Scientist: The starting design is a 76-residue helical minibinder against an ATP-binding protein from Bacteroidales. How does it sit?

Target: MKRELTFKNEEQELNRVAQFMEEVCDQLQLDMHVAMKLQLAIEEMVTNVIFYAYPQGTSADITLSAESDDNELTFVLSDSGQPFDPTAKEDADIDVNPMDREQGGMGILIVKNIMNDVSYQRLGDMNQLTMKKKLSPSNSEEG

Starting binder: MEELFYKLWELIRRANISLKTRRVARGYLFQIVFAEEKETKQRHLDRLEQYATSMPVELRDKIVSVIEEIRRELEQ

Co-folded model of the target and the binder:
């Protein structure tokens, strides 16, 4: 399976990302628990790119791809914004109150707790965040 | 229990609320889901319930209802 969505750095585009994630999870027949966790992780990272990758007032394209084989689901989030490595950011405590954070939410902590592998690279003028989830035998059998 | 977490997710995701409110609520959901100890889950449930008082009343009531179901299952 391979799917790709290109969208603008605009808040309303999160609806398209949500639909894309539902379609990926449905195509792979993932159980609702796994699907919820993936949606949590991906939508949080997309939100970060929309808010932090570009100066205010800049219009740009962001690309989210999903590719899977029998054993692993890989997401790649790509943008041409400012260099920003979310994996280098260190949050002090998983128990921090999300209400006390500037934008709300938990950011990279969500992704690191859900994904088996998270890596970042800057290729020329492009940020690429690669996030991988192993598809367990129970997930594969049940969906 | 996992069906109840999914119910919270759906309520938060589909709600007509600000992005900040949604991100904060998703943060609580993440903490509830990933907390290993019952008391830690209870603390994050309490935080989400209190935060929901800032949401439209119909949404708040639905969230509180699901939270109460989660609390009942935690006690069993």
């Amino acid at each position: 399976m391979k799917r790709e969505l290109t969208f603008k750095n605009e808040e309303q585009e999160l609806n398209r990302v949500a639909q894309f994630m539902e379609e990926v999870c449905d195509q792979l027949q993932l159980d609702m628990h796994v699907a919820m966790k993936l949606q949590l992780a991906i939508e949080e990272m997309v939100t970060n790119v929309i808010f932090y990758a570009y100066p205010q007032g800049t219009s740009a394209d962001i690309t989210l791809s999903a590719e899977s084989d029998d054993n692993e689901l890989t997401f790649v989030l790509s943008d041409s914004g400012q260099p920003f490595d979310p994996t280098a950011k260190e949050d002090a405590d998983i128990d921090v109150n999300p209400m006390d954070r500037e934008q709300g939410g938990m950011g990279i902590l969500i992704v690191k707790n859900i994904m088996n592998d998270v890596s970042y690279q800057r290729l020329g003028d492009m940020n690429q965040l690669t996030m991988k989830k192993k598809l367990s035998p129970s997930n594969s059998e049940e969906g | 229990m996992e069906e109840l977490f999914y119910k919270l997710w759906e309520l938060i995701r589909r709600a007509n609320i600000s992005l900040k409110t949604r991100r904060v609520a998703r943060g609580y959901l993440f903490q509830i889901v990933f907390a290993e100890e019952k008391e830690t889950k209870q603390r994050h449930l309490d935080r989400l319930e209190q935060y929901a008082t800032s949401m439209p009343v119909e949404l708040r009531d639905k969230i509180v209802s699901v939270i109460e179901e989660i609390r009942r299952e935690l006690e069993q």

Colleague: Binder helix 1 lies against target M32, H33 and M36. Helix 2 spans the target's acidic E43 and E44, a hydrophobic patch around M106 and I110, and the loop from I94 to M99, which helix 3 also holds. All structures and effects here come from comparing computed predictions, not from measurements.

Scientist: Round one makes binder mutations E2→D, F5→S and V24→I. The old residues touch target H33, M36 and the P98 loop, respectively. What happens?

Colleague: Predicted binding is essentially unchanged, so the start remains the current lead. S5 only grazes target M36, while I24 gains a backbone hydrogen bond to G104, possibly compensating.

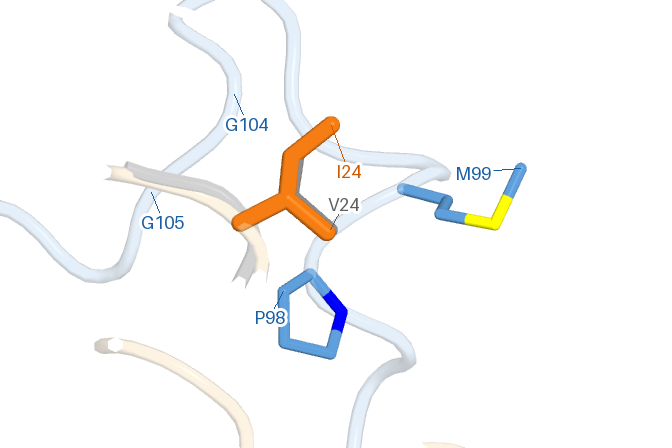
V24→I beside target P98, M99 and G104, with the old side chain gray, the new orange and target residues blue. In every panel, a dashed line is a polar contact in that particular model; the discussion ignores those that don't recur across predictions.

Scientist: What about R13→H, F30→Y and H44→D? R13 pairs with target E22, F30 sits in the hydrophobic patch, and H44 hydrogen-bonds to D95.

Colleague: They greatly reduce predicted binding. The links to target E22 and D95 vanish, and Y30 covers less of the patch. Any of these losses could contribute.

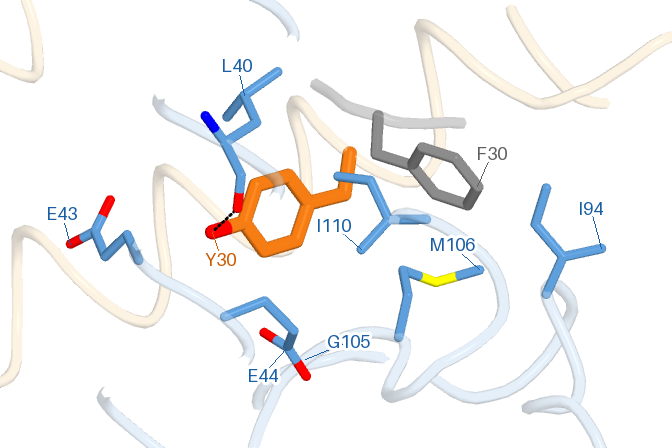
F30→Y near target I94, M106 and I110.

Scientist: And E3→V, Q31→E and R47→H? E3 grazes target M32, while Q31 and R47 hydrogen-bond to the target loop's backbone.

Colleague: Predicted binding is reduced. V3 and H47 make no lasting contact, and E31 pairs with target R101 but sits near negative D95. Lost backbone bonds and repulsion probably outweigh the new pair.

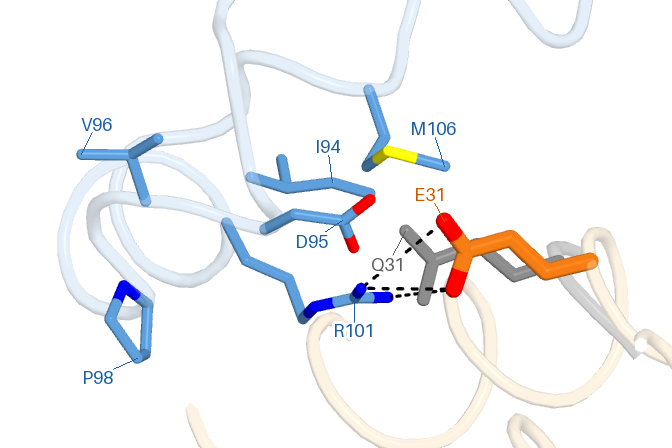
Q31→E near target D95, R101 and M106.

Scientist: Next come Y6→K, H44→K and R47→N. Y6 rests on target M32, and the other two hold D95.

Colleague: Here predicted binding is sharply reduced. K6 still meets target M32, and K44 pairs with D95, but binder R43 loses that partner and N47 disengages. The hold on the loop seems weaker.

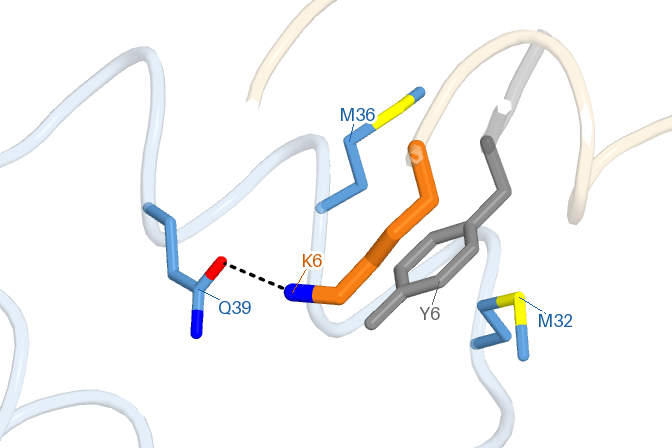
Y6→K near target M32, M36 and Q39.

Scientist: How about E3→Q, F30→Y and Q31→M, where the old residues meet target M32, the patch and the loop backbone?

Colleague: Predicted binding is greatly reduced. Q3 still grazes M32, and Y30 hydrogen-bonds to target N113 but leaves I94 and L109. M31 touches P98 and M106 without glutamine's backbone bonds, a likely cost.

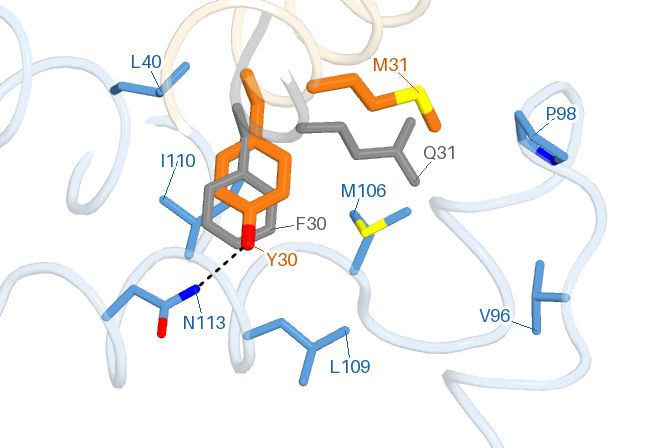
F30→Y and Q31→M near target P98, M106 and N113.

Scientist: Round six brings E2→Q, L19→I and R26→K. E2 touches target H33, L19 lies against E11, L14, T47 and F51, and R26 bridges E43 and E44.

Colleague: Predicted binding is improved, making this the current lead. Q2 adds hydrogen bonds to target H33, I19 leaves L14, and K26 pairs with E43 alone. The new bonds may explain the gain, but no mutation is isolated.

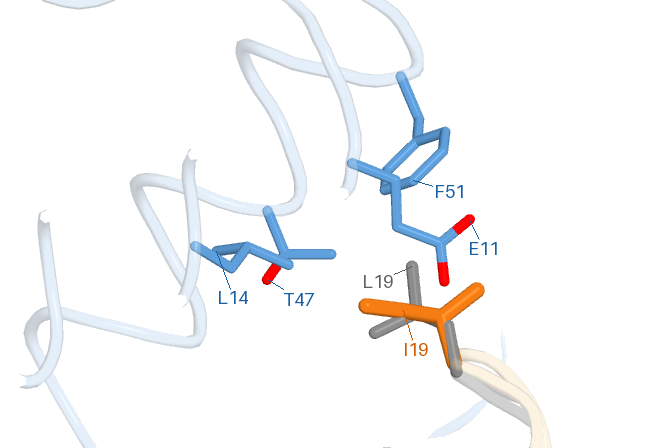
L19→I near target E11, L14, T47 and F51.

Scientist: From there, what do R13→T, K26→R and F30→I do? The old residues engage target E22, E43 and the patch.

Colleague: They leave predicted binding much reduced. R26 keeps target E43, but T13 loses E22 and I30 touches only L40 and I110. The missing salt bridge and aromatic ring are plausible causes.

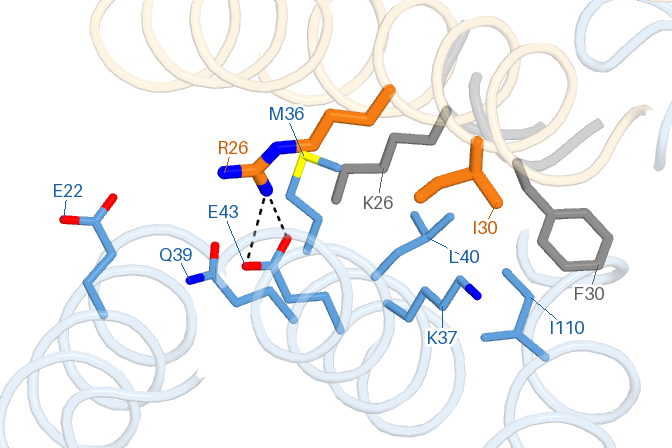
F30→I and K26→R near target L40, E43 and I110.

Scientist: And E3→L, R13→K and K20→A? R13 pairs with target E22, while E3 and K20 skim H33 and E102.

Colleague: Predicted binding is about the same, and the lead stays. L3 meets target M32, A20 makes no lasting contact, and K13 preserves the E22 pair, suggesting either positive residue serves.

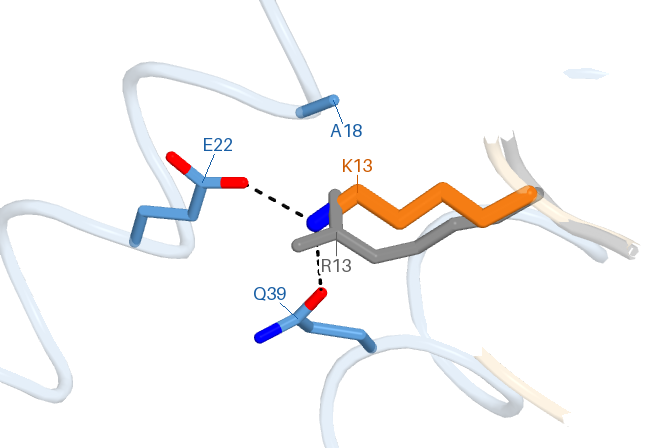
R13→K near target A18, E22 and Q39.

Scientist: Consider F30→Y, Q31→W and F34→D. F30 and Q31 hold the patch and loop, and F34 touches target K37, N113 and I114.

Colleague: Predicted binding is reduced, and the binder shifts. Y30 and W31 both meet target I110, and D34 pairs with K37. That apparently cannot replace the loop bonds and F34's packing.

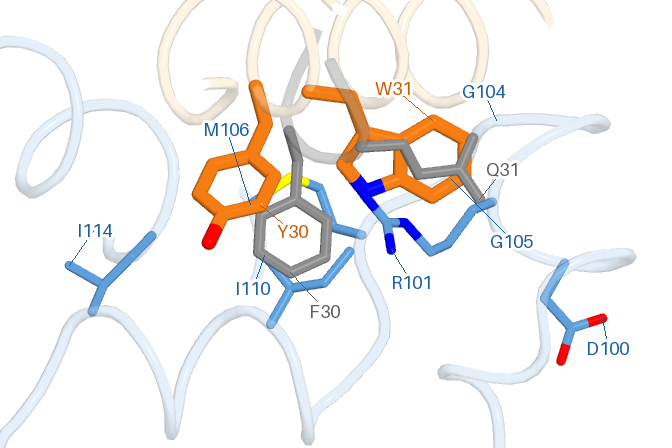
F30→Y and Q31→W near target M106, I110 and I114.

Scientist: What of Q2→Y, I19→W and F34→W, whose current partners include target H33, F51 and N113, respectively?

Colleague: With predicted binding virtually unchanged, the lead stands. Those partners remain, while W19 adds target Y52 and W34 adds I94. These sites seem to accept bulk without rewarding it.

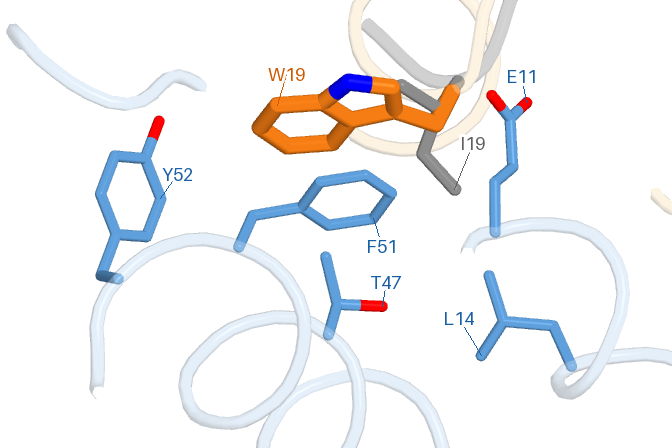
I19→W near target T47, F51 and Y52.

Scientist: Round eleven has W9→L, V24→I and V33→S. W9 covers target M36, L40 and E43 and hydrogen-bonds to Q39. V24 touches P98, M99 and G104, and V33 skims M36 and K37.

Colleague: This set improves predicted binding and becomes the current lead. I24 and S33 keep the same partners. L9 makes only light contact, but binder Y6 and R13 now hydrogen-bond to target Q39. Removing tryptophan may let them settle there, though the credit cannot be separated.

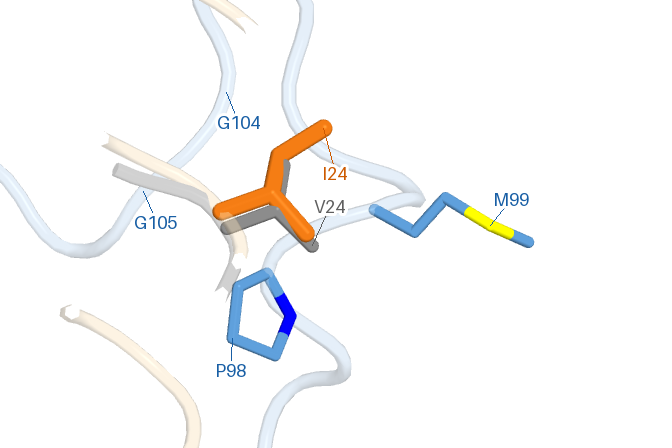
V24→I near target P98, M99 and G104.

Scientist: What about S18→E, T53→S and S65→E? None of the old residues consistently touches the target.

Colleague: Predicted binding is effectively unchanged, presumably because the replacements make no lasting contact either. They are not kept.

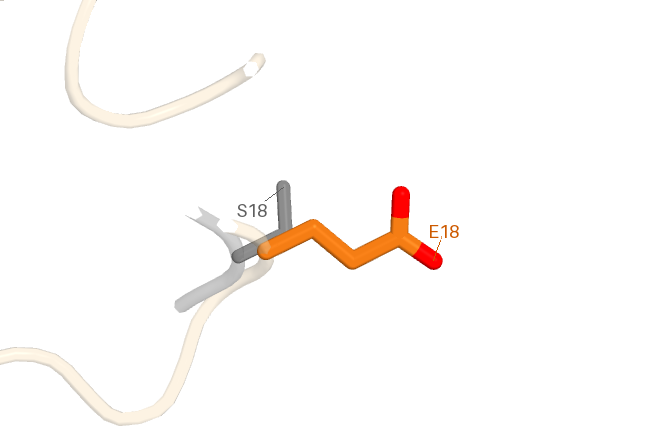
S18→E, with no target residue close enough to draw.

Scientist: And H44→Y, R47→W and K62→E? H44 bonds to target D95, R47 to its backbone, and K62 has no steady partner.

Colleague: Predicted binding is strongly reduced. Y44 keeps its bond, E62 stays uninvolved, and W47 spreads across the loop without the backbone bond. Extra packing may be a poor substitute for that polar link.

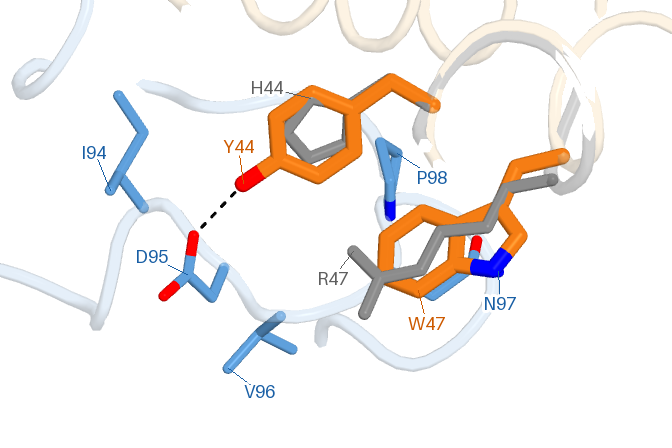
R47→W and H44→Y beside target D95 through P98.

Scientist: How do Q2→S, K26→E and Q31→F fare? The old residues hold target H33, E43 and the loop backbone.

Colleague: Predicted binding is greatly reduced, and the binder moves. S2 loses contact, F31 trades hydrogen bonds for packing, and E26 lies near target E44, where repulsion is likely.

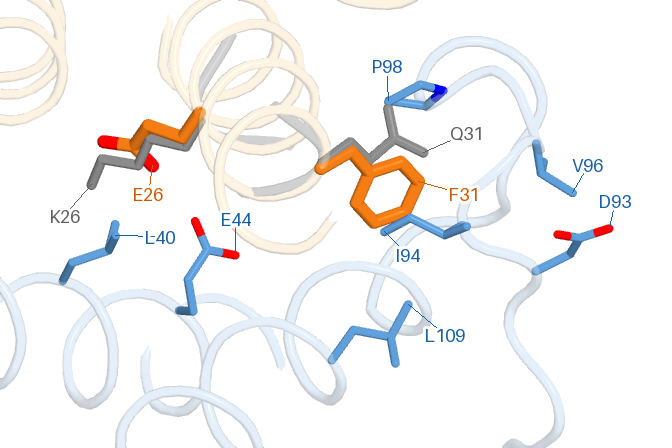
Q31→F and K26→E near target E44, I94 and P98, with the old binder overlaid on the new pose.

Scientist: Take Q2→G, F5→Y and R47→W, replacing contacts with target H33, M36 and the D95 backbone.

Colleague: They reduce predicted binding. Y5 touches target H33 and M36, but G2 and W47 lack their predecessors' hydrogen bonds, which may account for the drop.

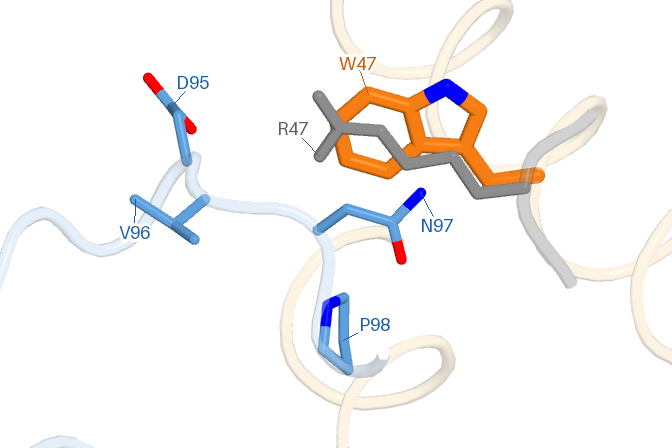
R47→W near target D95, V96 and N97.

Scientist: What about I19→M, G27→M and H44→N? I19 rests on target T47 and F51, G27 skims P98 and M106, and H44 bonds to D95.

Colleague: Predicted binding is reduced. Both methionines add contacts, but N44 loses the bond, and binder I24 leaves target P98 and G104. Bulk at position 27 might push the loop away.

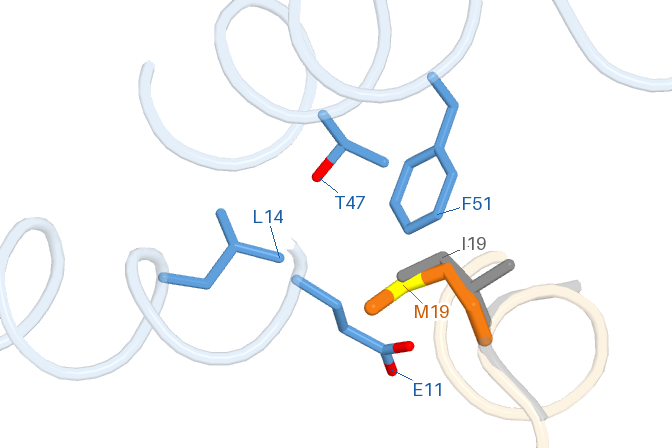
I19→M near target E11, L14, T47 and F51.

Scientist: And I19→L, K20→I and R23→Y? I19 touches target T47 and F51, K20 skims E102 through G104, and R23 pairs with E44 and hydrogen-bonds to N48.

Colleague: Predicted binding is severely reduced, and the binder's placement is too uncertain to describe contacts. Since L19 and A20 are accommodated in earlier designs, losing R23 is the leading suspect.

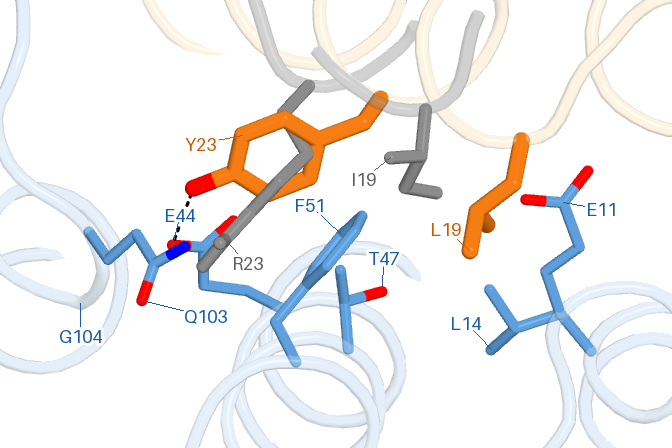
R23→Y and I19→L near target E44, T47 and F51.

Scientist: Which design comes out best overall?

Colleague: The round eleven design, carrying E2→Q, W9→L, L19→I, V24→I, R26→K and V33→S: MQELFYKLLELIRRANISIKTRRIAKGYLFQISFAEEKETKQRHLDRLEQYATSMPVELRDKIVSVIEEIRRELEQ

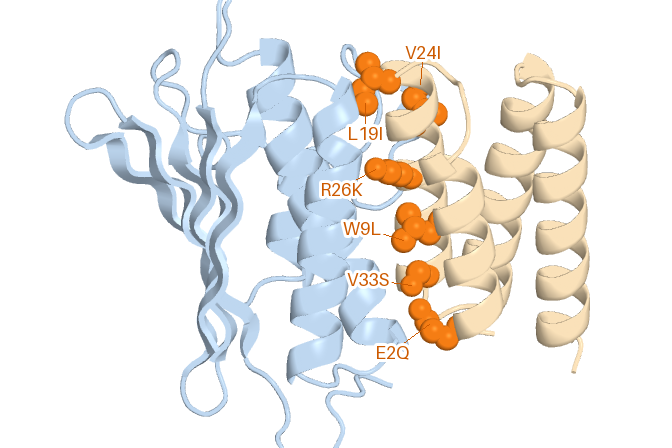
The final complex, with the target pale blue, the binder pale orange and side chains that differ from the start as orange spheres.

Scientist: So what does this target want from a binder?

Colleague: The predictions favor positive side chains at binder positions 13, 23 and 26, facing target E22, E43 and E44, and phenylalanine at 30 in the hydrophobic patch. They also favor hydrogen bonds from binder Q31, H44 and R47 to the target loop around D95. In support, binder Q2 bonds to target H33, and hydrophobic residues suit positions 19, 24 and 34, while position 9 needs no large ring.

Because mutations come in groups, these preferences are inferences. The predictions argue against placing acids beside the target's acids, swapping binder F30 for tyrosine or isoleucine, or trading the loop's hydrogen bonds for bulk.